Shaping a nanobody against an IrrE N-terminal-like domain

Our target is an IrrE N-terminal-like domain-containing protein from Pseudomonadaceae: MTTPNEANHYDMRGHRVPAMSPSEIDFIAGRICKIFKLSRQSFSVQKIGTFINDLEENGIFIDCIDNDEWMMEDIARAMVDPQKGFIYMPEWMYEKLNRSDPEAVRIFLHELGHIFLCHRAMLHFSDTKGVLEEDSEWQADEFADSIIRKLKLRAPGAQLELKYF

Our starting nanobody is: EVQLVESGGGLVQTGDSLRLSCAASGSNAPTAPPAWFRQAPGKQRELVARVFKNVPPVYADFAKVRFTISRDTAKQTVYLQMSSLRPEDTAVYYCAVFRKSGEYWGQGTQVTVSS

Folding the sequences together gives this model.
């Protein structure tokens, strides 16, 4: 993964947006956690539905797409229209989210990052060259990871670590 | 059903200010506040600003410094205060509410900024 200190040669994954430092993103993530009174339990099987309902009261919706209608299976596991506040995901992803699967939770938080950081809808992947902190996809990742760190949520792949010896 | 009526548009000079209003009404009164969008000639409709119940407003990049969204909950009205207007701000400005049941848009109000 390209480091933030590499020269101006950085291939954007998302839209180029005004730069945000990790500390700026962490501040926003912290504000969101406080406003929604989020804790580790907010993402449990028992409570995730309550958080989703709180989001709906704020005009943020998950639109669950039938598995056979999801044409992006090998390309994307979720999508977002950040301007309208809709997160789109196939039924199988939504089911994982409701079971508190760590990867599904991270993907969900990533899409929320696009909404709360006011990004544009992702329609293409060949944008102007920029720096890491101007990348909307990096910013959404940092938003998700900031919340995961603050609430000590299970990280993707962390639930299984086999000891060989 | 939600009805949205924008007002406050007009022809102004570069550097001027305008305040747009979006009044919401209808049966089963809406709970989510309206957002502001704009559409310049030949361009796609784009978000300008969005207000949430408890979260600070979010702004598009072009609006972060020069525009302020606010609401009067008692009047069910959302405002967009635009300052330091530029010719590139010329557009039809729409307010909108989004629900799972559908999207609701106002008729739009024209803002024209001359140099």
């Amino acid at each position: 993964m390209t480091t933030p200190n590499e020269a101006n040669h950085y291939d954007m994954r998302g839209h180029r947006v005004p730069a945000m430092s990790p500390s700026e993103i962490d501040f926003i993530a912290g504000r969101i956690c406080k406003i929604f009174k989020l804790s580790r339990q907010s993402f449990s099987v028992q409570k995730i539905g309550t958080f989703i309902n709180d989001l709906e009261e704020n005009g943020i919706f998950i639109d669950c797409i039938d598995n056979d209608e999801w044409m992006m299976e090998d390309i994307a596991r979720a999508m977002v229209d950040p301007q309208k506040g809709f997160i789109y995901m196939p039924e199988w992803m939504y089911e994982k989210l409701n079971r508190s699967d760590p990867e599904a939770v991270r993907i969900f938080l990533h899409e929320l990052g696009h909404i709360f950081l006011c990004h544009r809808a992702m329609l293409h992947f060949s944008d102007t060259k920029g720096v890491l902190e101007e990348d909307s996809e990096w910013q959404a990742d940092e938003f998700a990871d900031s919340i995961i760190r603050k609430l000590k949520l299970r990280a993707p792949g962390a639930q299984l670590e086999l000891k060989y010896f | 059903e939600v009805q949205l009526v924008e007002s406050g548009g007009g022809l102004v000079q570069t550097g001027d200010s305008l305040r747009l209003s979006c009044a919401a009404s209808g049966s089963n009164a809406p709970t989510a506040p309206p957002a502001w969008f704009r559409q310049a000639p030949g361009k796609q409709r784009e978000l300008v600003a969005r207000v949430f119940k408890n979260v600070p407003p979010v702004y598009a990049d072009f609006a972060k410094v020069r525009f302020t969204i606010s609401r009067d909950t008692a009047k069910q009205t959302v405002y967009l205060q635009m300052s330091s207007l530029r010719p590139e701000d010329t557009a039809v400005y729409y307010c909108a509410v989004f629900r799972k049941s559908g999207e609701y848009w106002g008729q739009g109000t024209q803002v024209t900024v001359s140099s």

Numbering runs sequentially along each chain, without an antibody scheme. The target's site combines hydrophobic helix residues, including I32, I35, F36 and F116, a polar stretch with D54, E56 and N58, and a loop bearing Q83 and K84. Every structure and outcome here is computed, and none is measured in a lab. We compare each candidate with the best design so far, the reference, which is initially the starting nanobody.

We begin in the binder's CDR3 with F98->V, replacing a ring that rests against target K84. The result is a large predicted loss. No reliable pose emerges, perhaps because valine cannot cover the lysine's hydrocarbon stem as the ring does.

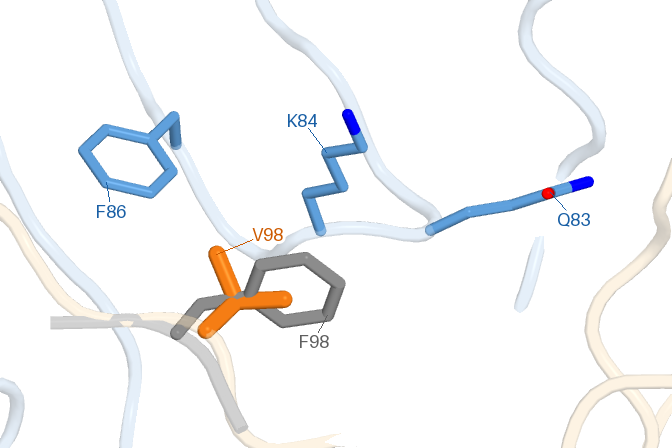
F98->V, with the old side chain gray, the new one orange, and target Q83, K84 and F86 blue. Dashes in these pictures mark polar contacts in a single prediction; only those that persist from model to model count as bonds in the text.

Next come V55->I and P56->R in CDR2. The valine touches target I35, F36 and F116, and the proline touches target R31 and I35. Together they are expected to hurt badly. The binder's placement becomes uncertain. An arginine near R31 might be repelled, but either mutation could be responsible.

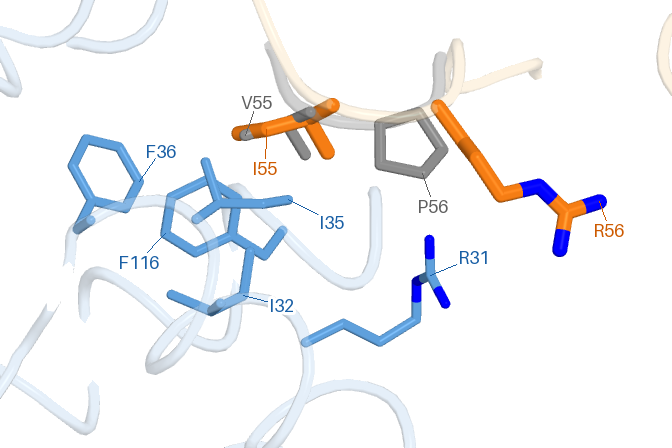
V55->I and P56->R beside target R31, I35, F36 and F116.

Now we pair N54->I, at a CDR2 residue grazing target I35 and N58, with F98->I, at the ring against target K84. The predicted loss is large, with no trustworthy pose. That fits a need for the ring, though the CDR2 mutation may contribute.

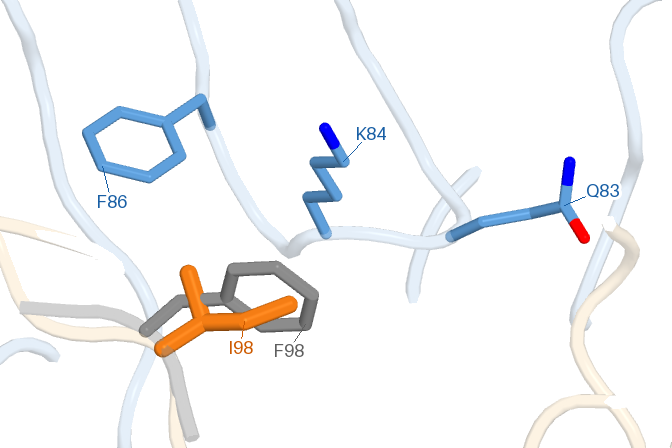
F98->I beside target Q83, K84 and F86.

K53->Q changes a CDR2 residue whose backbone hydrogen-bonds to target N58. The prediction is essentially unchanged, and we keep the reference. Glutamine makes the same bond, presumably because a backbone contact asks little of the side chain.

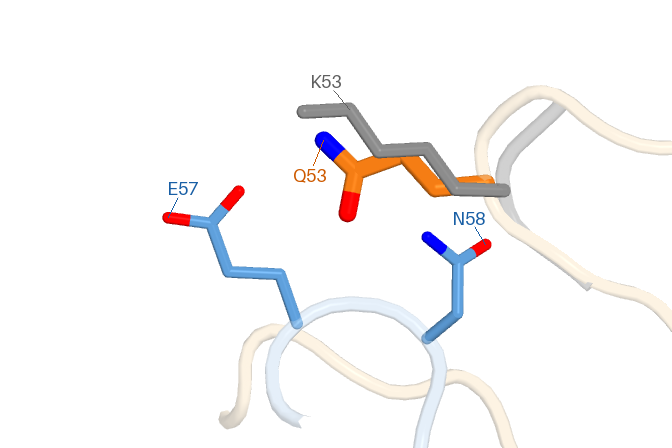
K53->Q near target E57 and N58.

Consider F52->I with R99->S. The CDR2 phenylalanine lies against target N58, I60 and F116, while the CDR3 arginine only brushes target F61 and F86. This is a predicted gain, and both mutations enter the reference. Binder I52 meets target F36, N58 and F116, and S99 remains marginal. Binder K53 now reaches target I35 and F36 and forms a salt bridge with D54, although binder R50 loses its bond to target K84, and V55 leaves target F36. A smaller residue at 52 may let CDR2 settle differently, but we cannot separate the two mutations.

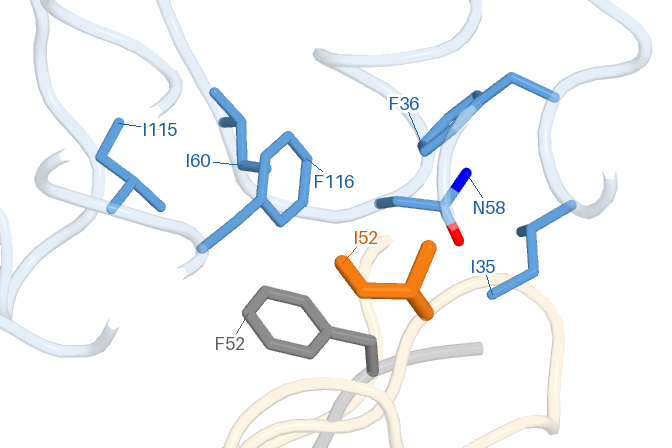
F52->I among target F36, N58, I60 and F116.

In CDR1, A32->S replaces an alanine touching target N58. It is expected to help, so we carry it forward. Serine touches the same residue. Its hydroxyl may suit these polar surroundings, but the contacts do not explain the gain.

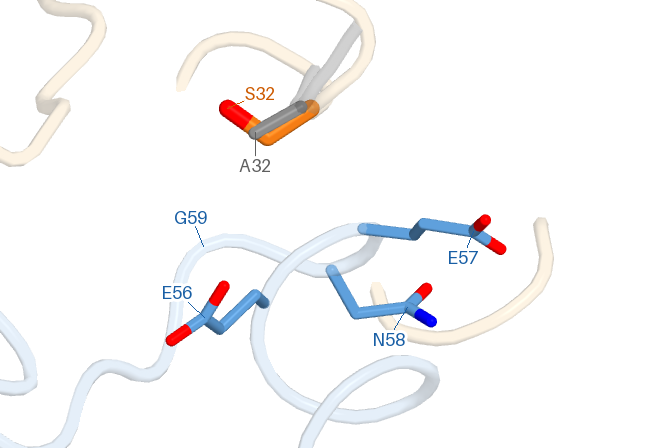
A32->S near target E56, E57, N58 and G59.

Next door, P33->N replaces a proline that also leans on target N58. We get a large predicted loss. No dependable complex appears, possibly because proline's rigid ring helps hold CDR1 in shape.

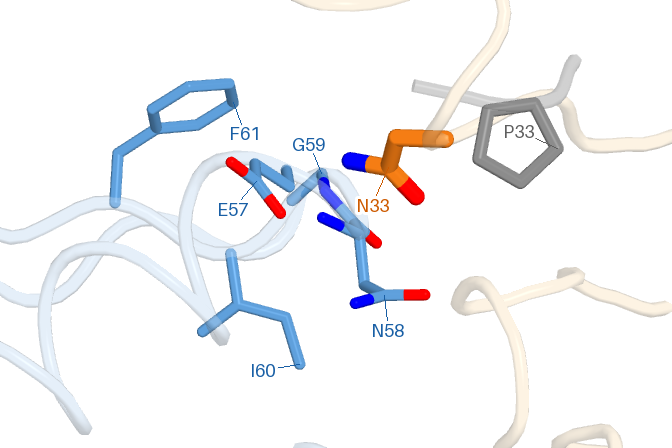
P33->N laid onto the earlier design's pose, near target N58, G59 and F61.

What about V58->F, at a CDR2 valine against target F116 and C118? It is expected to hurt considerably. The ring keeps both partners, and binder E103 adds packing against target K84. However, binder S32, L47 and K53 lose target N58, C118 and I35, respectively. The extra bulk probably displaces the rest of the interface.

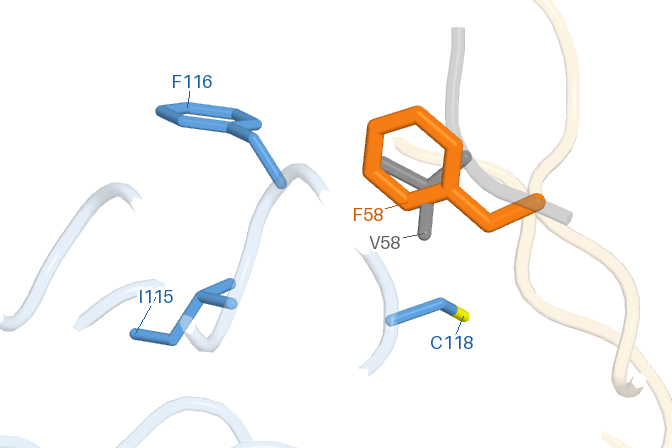
V58->F beside target I115, F116 and C118.

Staying in CDR2, we combine V51->E and I52->L. The valine skims target N58, and the isoleucine contacts target F36, N58 and F116. A large predicted loss follows. Glutamate finds no lasting partner, and leucine retains only N58. Binder S32 loses target N58, and K53 loses target I35 and F36. Leucine's different branching, the added charge, or both may unsettle the loop.

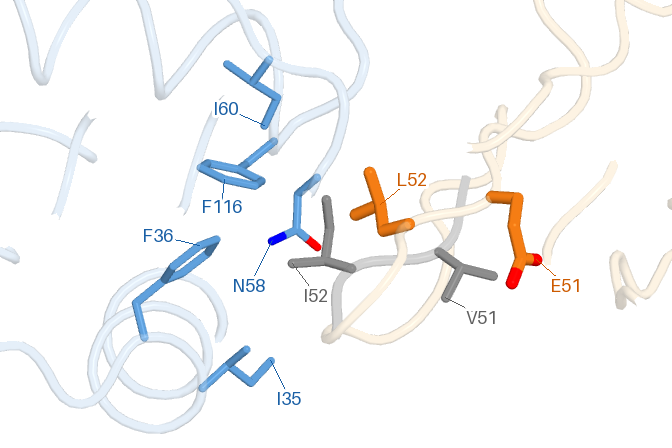
I52->L and V51->E near target F36, N58 and F116.

Another candidate joins I52->N, at that same isoleucine, with K100->W in CDR3. The lysine forms a salt bridge with target E56, lies against F61 and hydrogen-bonds to the backbone of I62. This pair is expected to hurt greatly, and leaves the pose unresolved. Losing hydrophobic packing or losing the charge pair could each account for it.

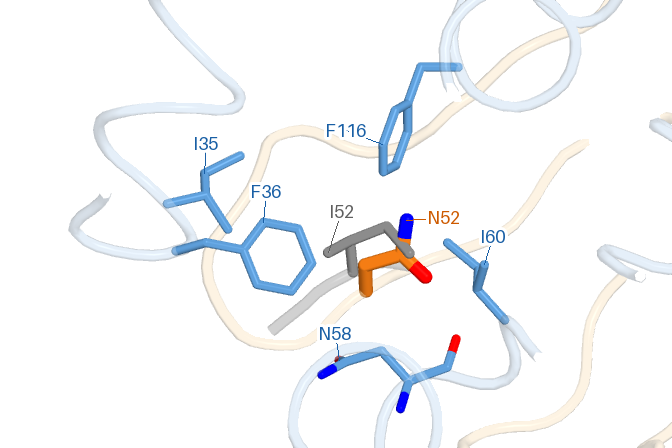
I52->N laid onto the earlier design's pose, near target F36, N58 and F116.

E103->I removes a CDR3 glutamate that makes a salt bridge with target K84. Here the predicted loss is large. The binder cannot be placed reliably, suggesting that this particular reference depends on the charge pair.

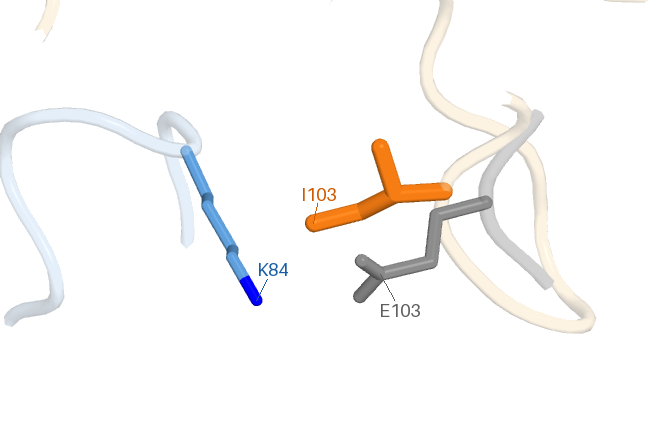
E103->I laid onto the earlier design's pose, beside target K84.

Now take I52->A and S99->G, trimming the side chain against target F36, N58 and F116 and the one brushing target F61 and F86. They bring a large predicted loss. Alanine reaches only N58, and glycine stays peripheral. Binder P56 picks up target I35, but S32, L47 and K53 all shed contacts. Alanine may leave a gap, or glycine may loosen CDR3.

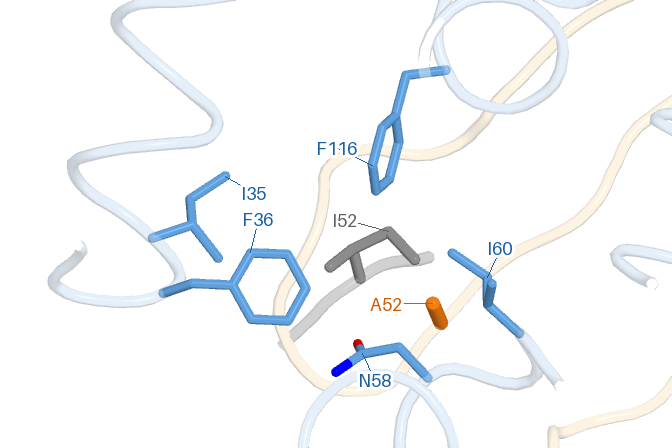
I52->A among target F36, N58 and F116.

I52->V shortens the same isoleucine, alongside V55->P at a CDR2 valine touching target I35. The combination is expected to hurt substantially. V52 keeps target F36 and N58 but misses F116, and P55 hardly reaches I35. Binder E103 gains packing against target K84, while S32 loses target N58 and R50 its bond to target G59. Shorter reach or a proline-constrained backbone could be the cause.

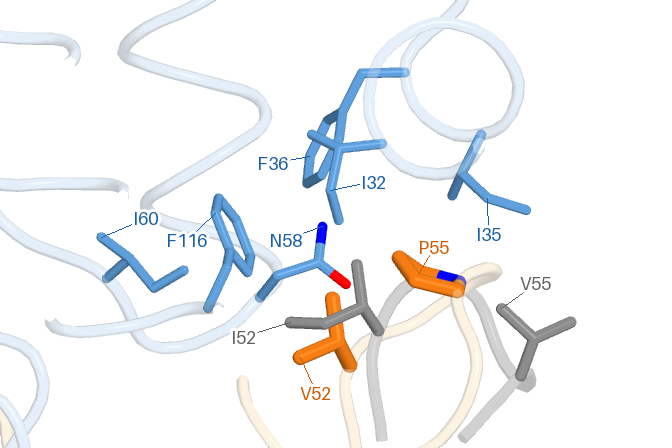
I52->V and V55->P near target I35, F36, N58 and F116.

P56->L replaces a CDR2 proline that by now only grazes target R31. We see a predicted gain, and this becomes the reference. Leucine nestles against target I32 and I35, probably covering hydrophobic helix surface that proline leaves open.

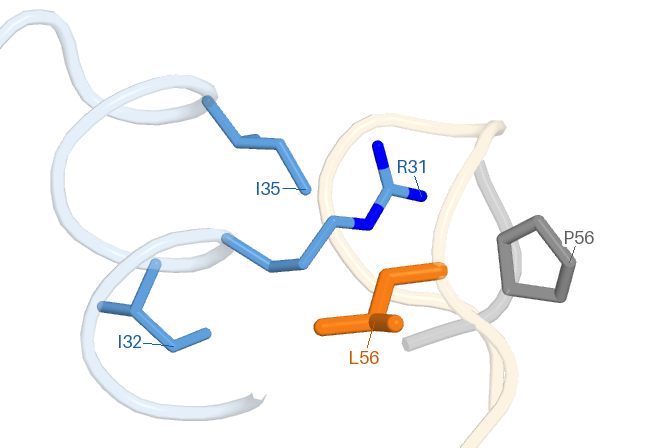
P56->L beside target R31, I32 and I35.

On this background we revisit E103->I, where the glutamate both rests against target K84 and pairs with its charge. The prediction comes out about level, and the reference stays. Isoleucine keeps the packing. Binder I52 adds target I35, F98 adds target G59, and R50 shifts its hydrogen bond from the backbone of target Q83 to that of N58. Perhaps the support from L56 makes the salt bridge dispensable.

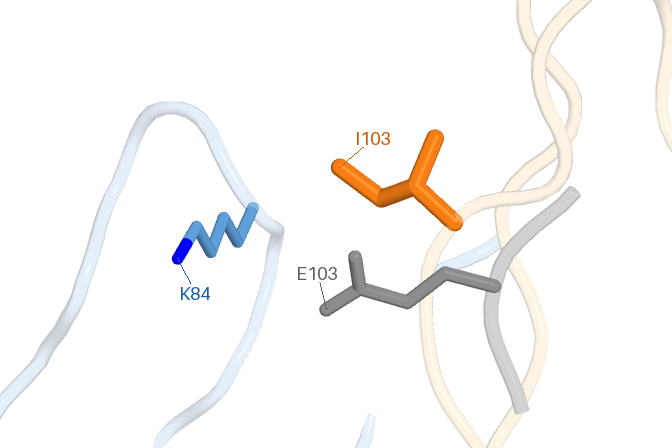
E103->I beside target K84.

Y59->F takes the hydroxyl from a CDR2 tyrosine in glancing contact with target C118. It is expected to make little difference, and we retain the reference. Phenylalanine is equally peripheral, so the hydroxyl seems to contribute little.

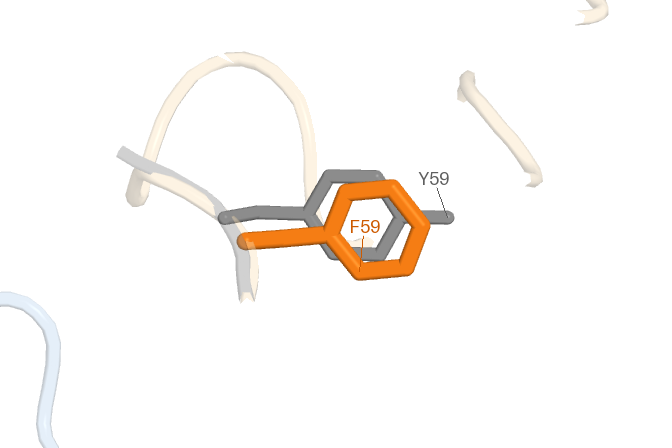
Y59->F, with no target residue close enough to be drawn.

The best design therefore carries A32->S, F52->I, P56->L and R99->S. It has a confidently modelled interface and shows a large predicted gain over the start: EVQLVESGGGLVQTGDSLRLSCAASGSNAPTSPPAWFRQAPGKQRELVARVIKNVLPVYADFAKVRFTISRDTAKQTVYLQMSSLRPEDTAVYYCAVFSKSGEYWGQGTQVTVSS

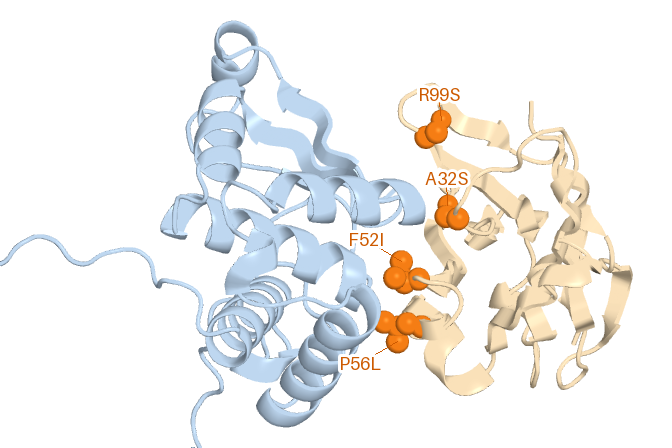
The final complex, with the target pale blue, the binder pale orange, and side chains that differ from the start as orange spheres.

So what does this target want? The predictions favor aliphatic CDR2 side chains fitted to its helices: binder I52 against target F36 and F116, V55 against I35, and L56 against I32 and I35. Around them, binder K53 and K100 pair with target D54 and E56, while a small S32 sits against target N58. At the target's loop, binder F37, L47 and R50 hold Q83, and binder F98 and E103 meet K84, although that salt bridge appears optional once L56 is present.

The predictions disfavor a bulky ring at binder position 58, a small branched residue at 98, and asparagine in place of P33. Every candidate replacing I52 also fares much worse, as does the one with arginine at 56, but each carries a second mutation, so treat those warnings as less certain.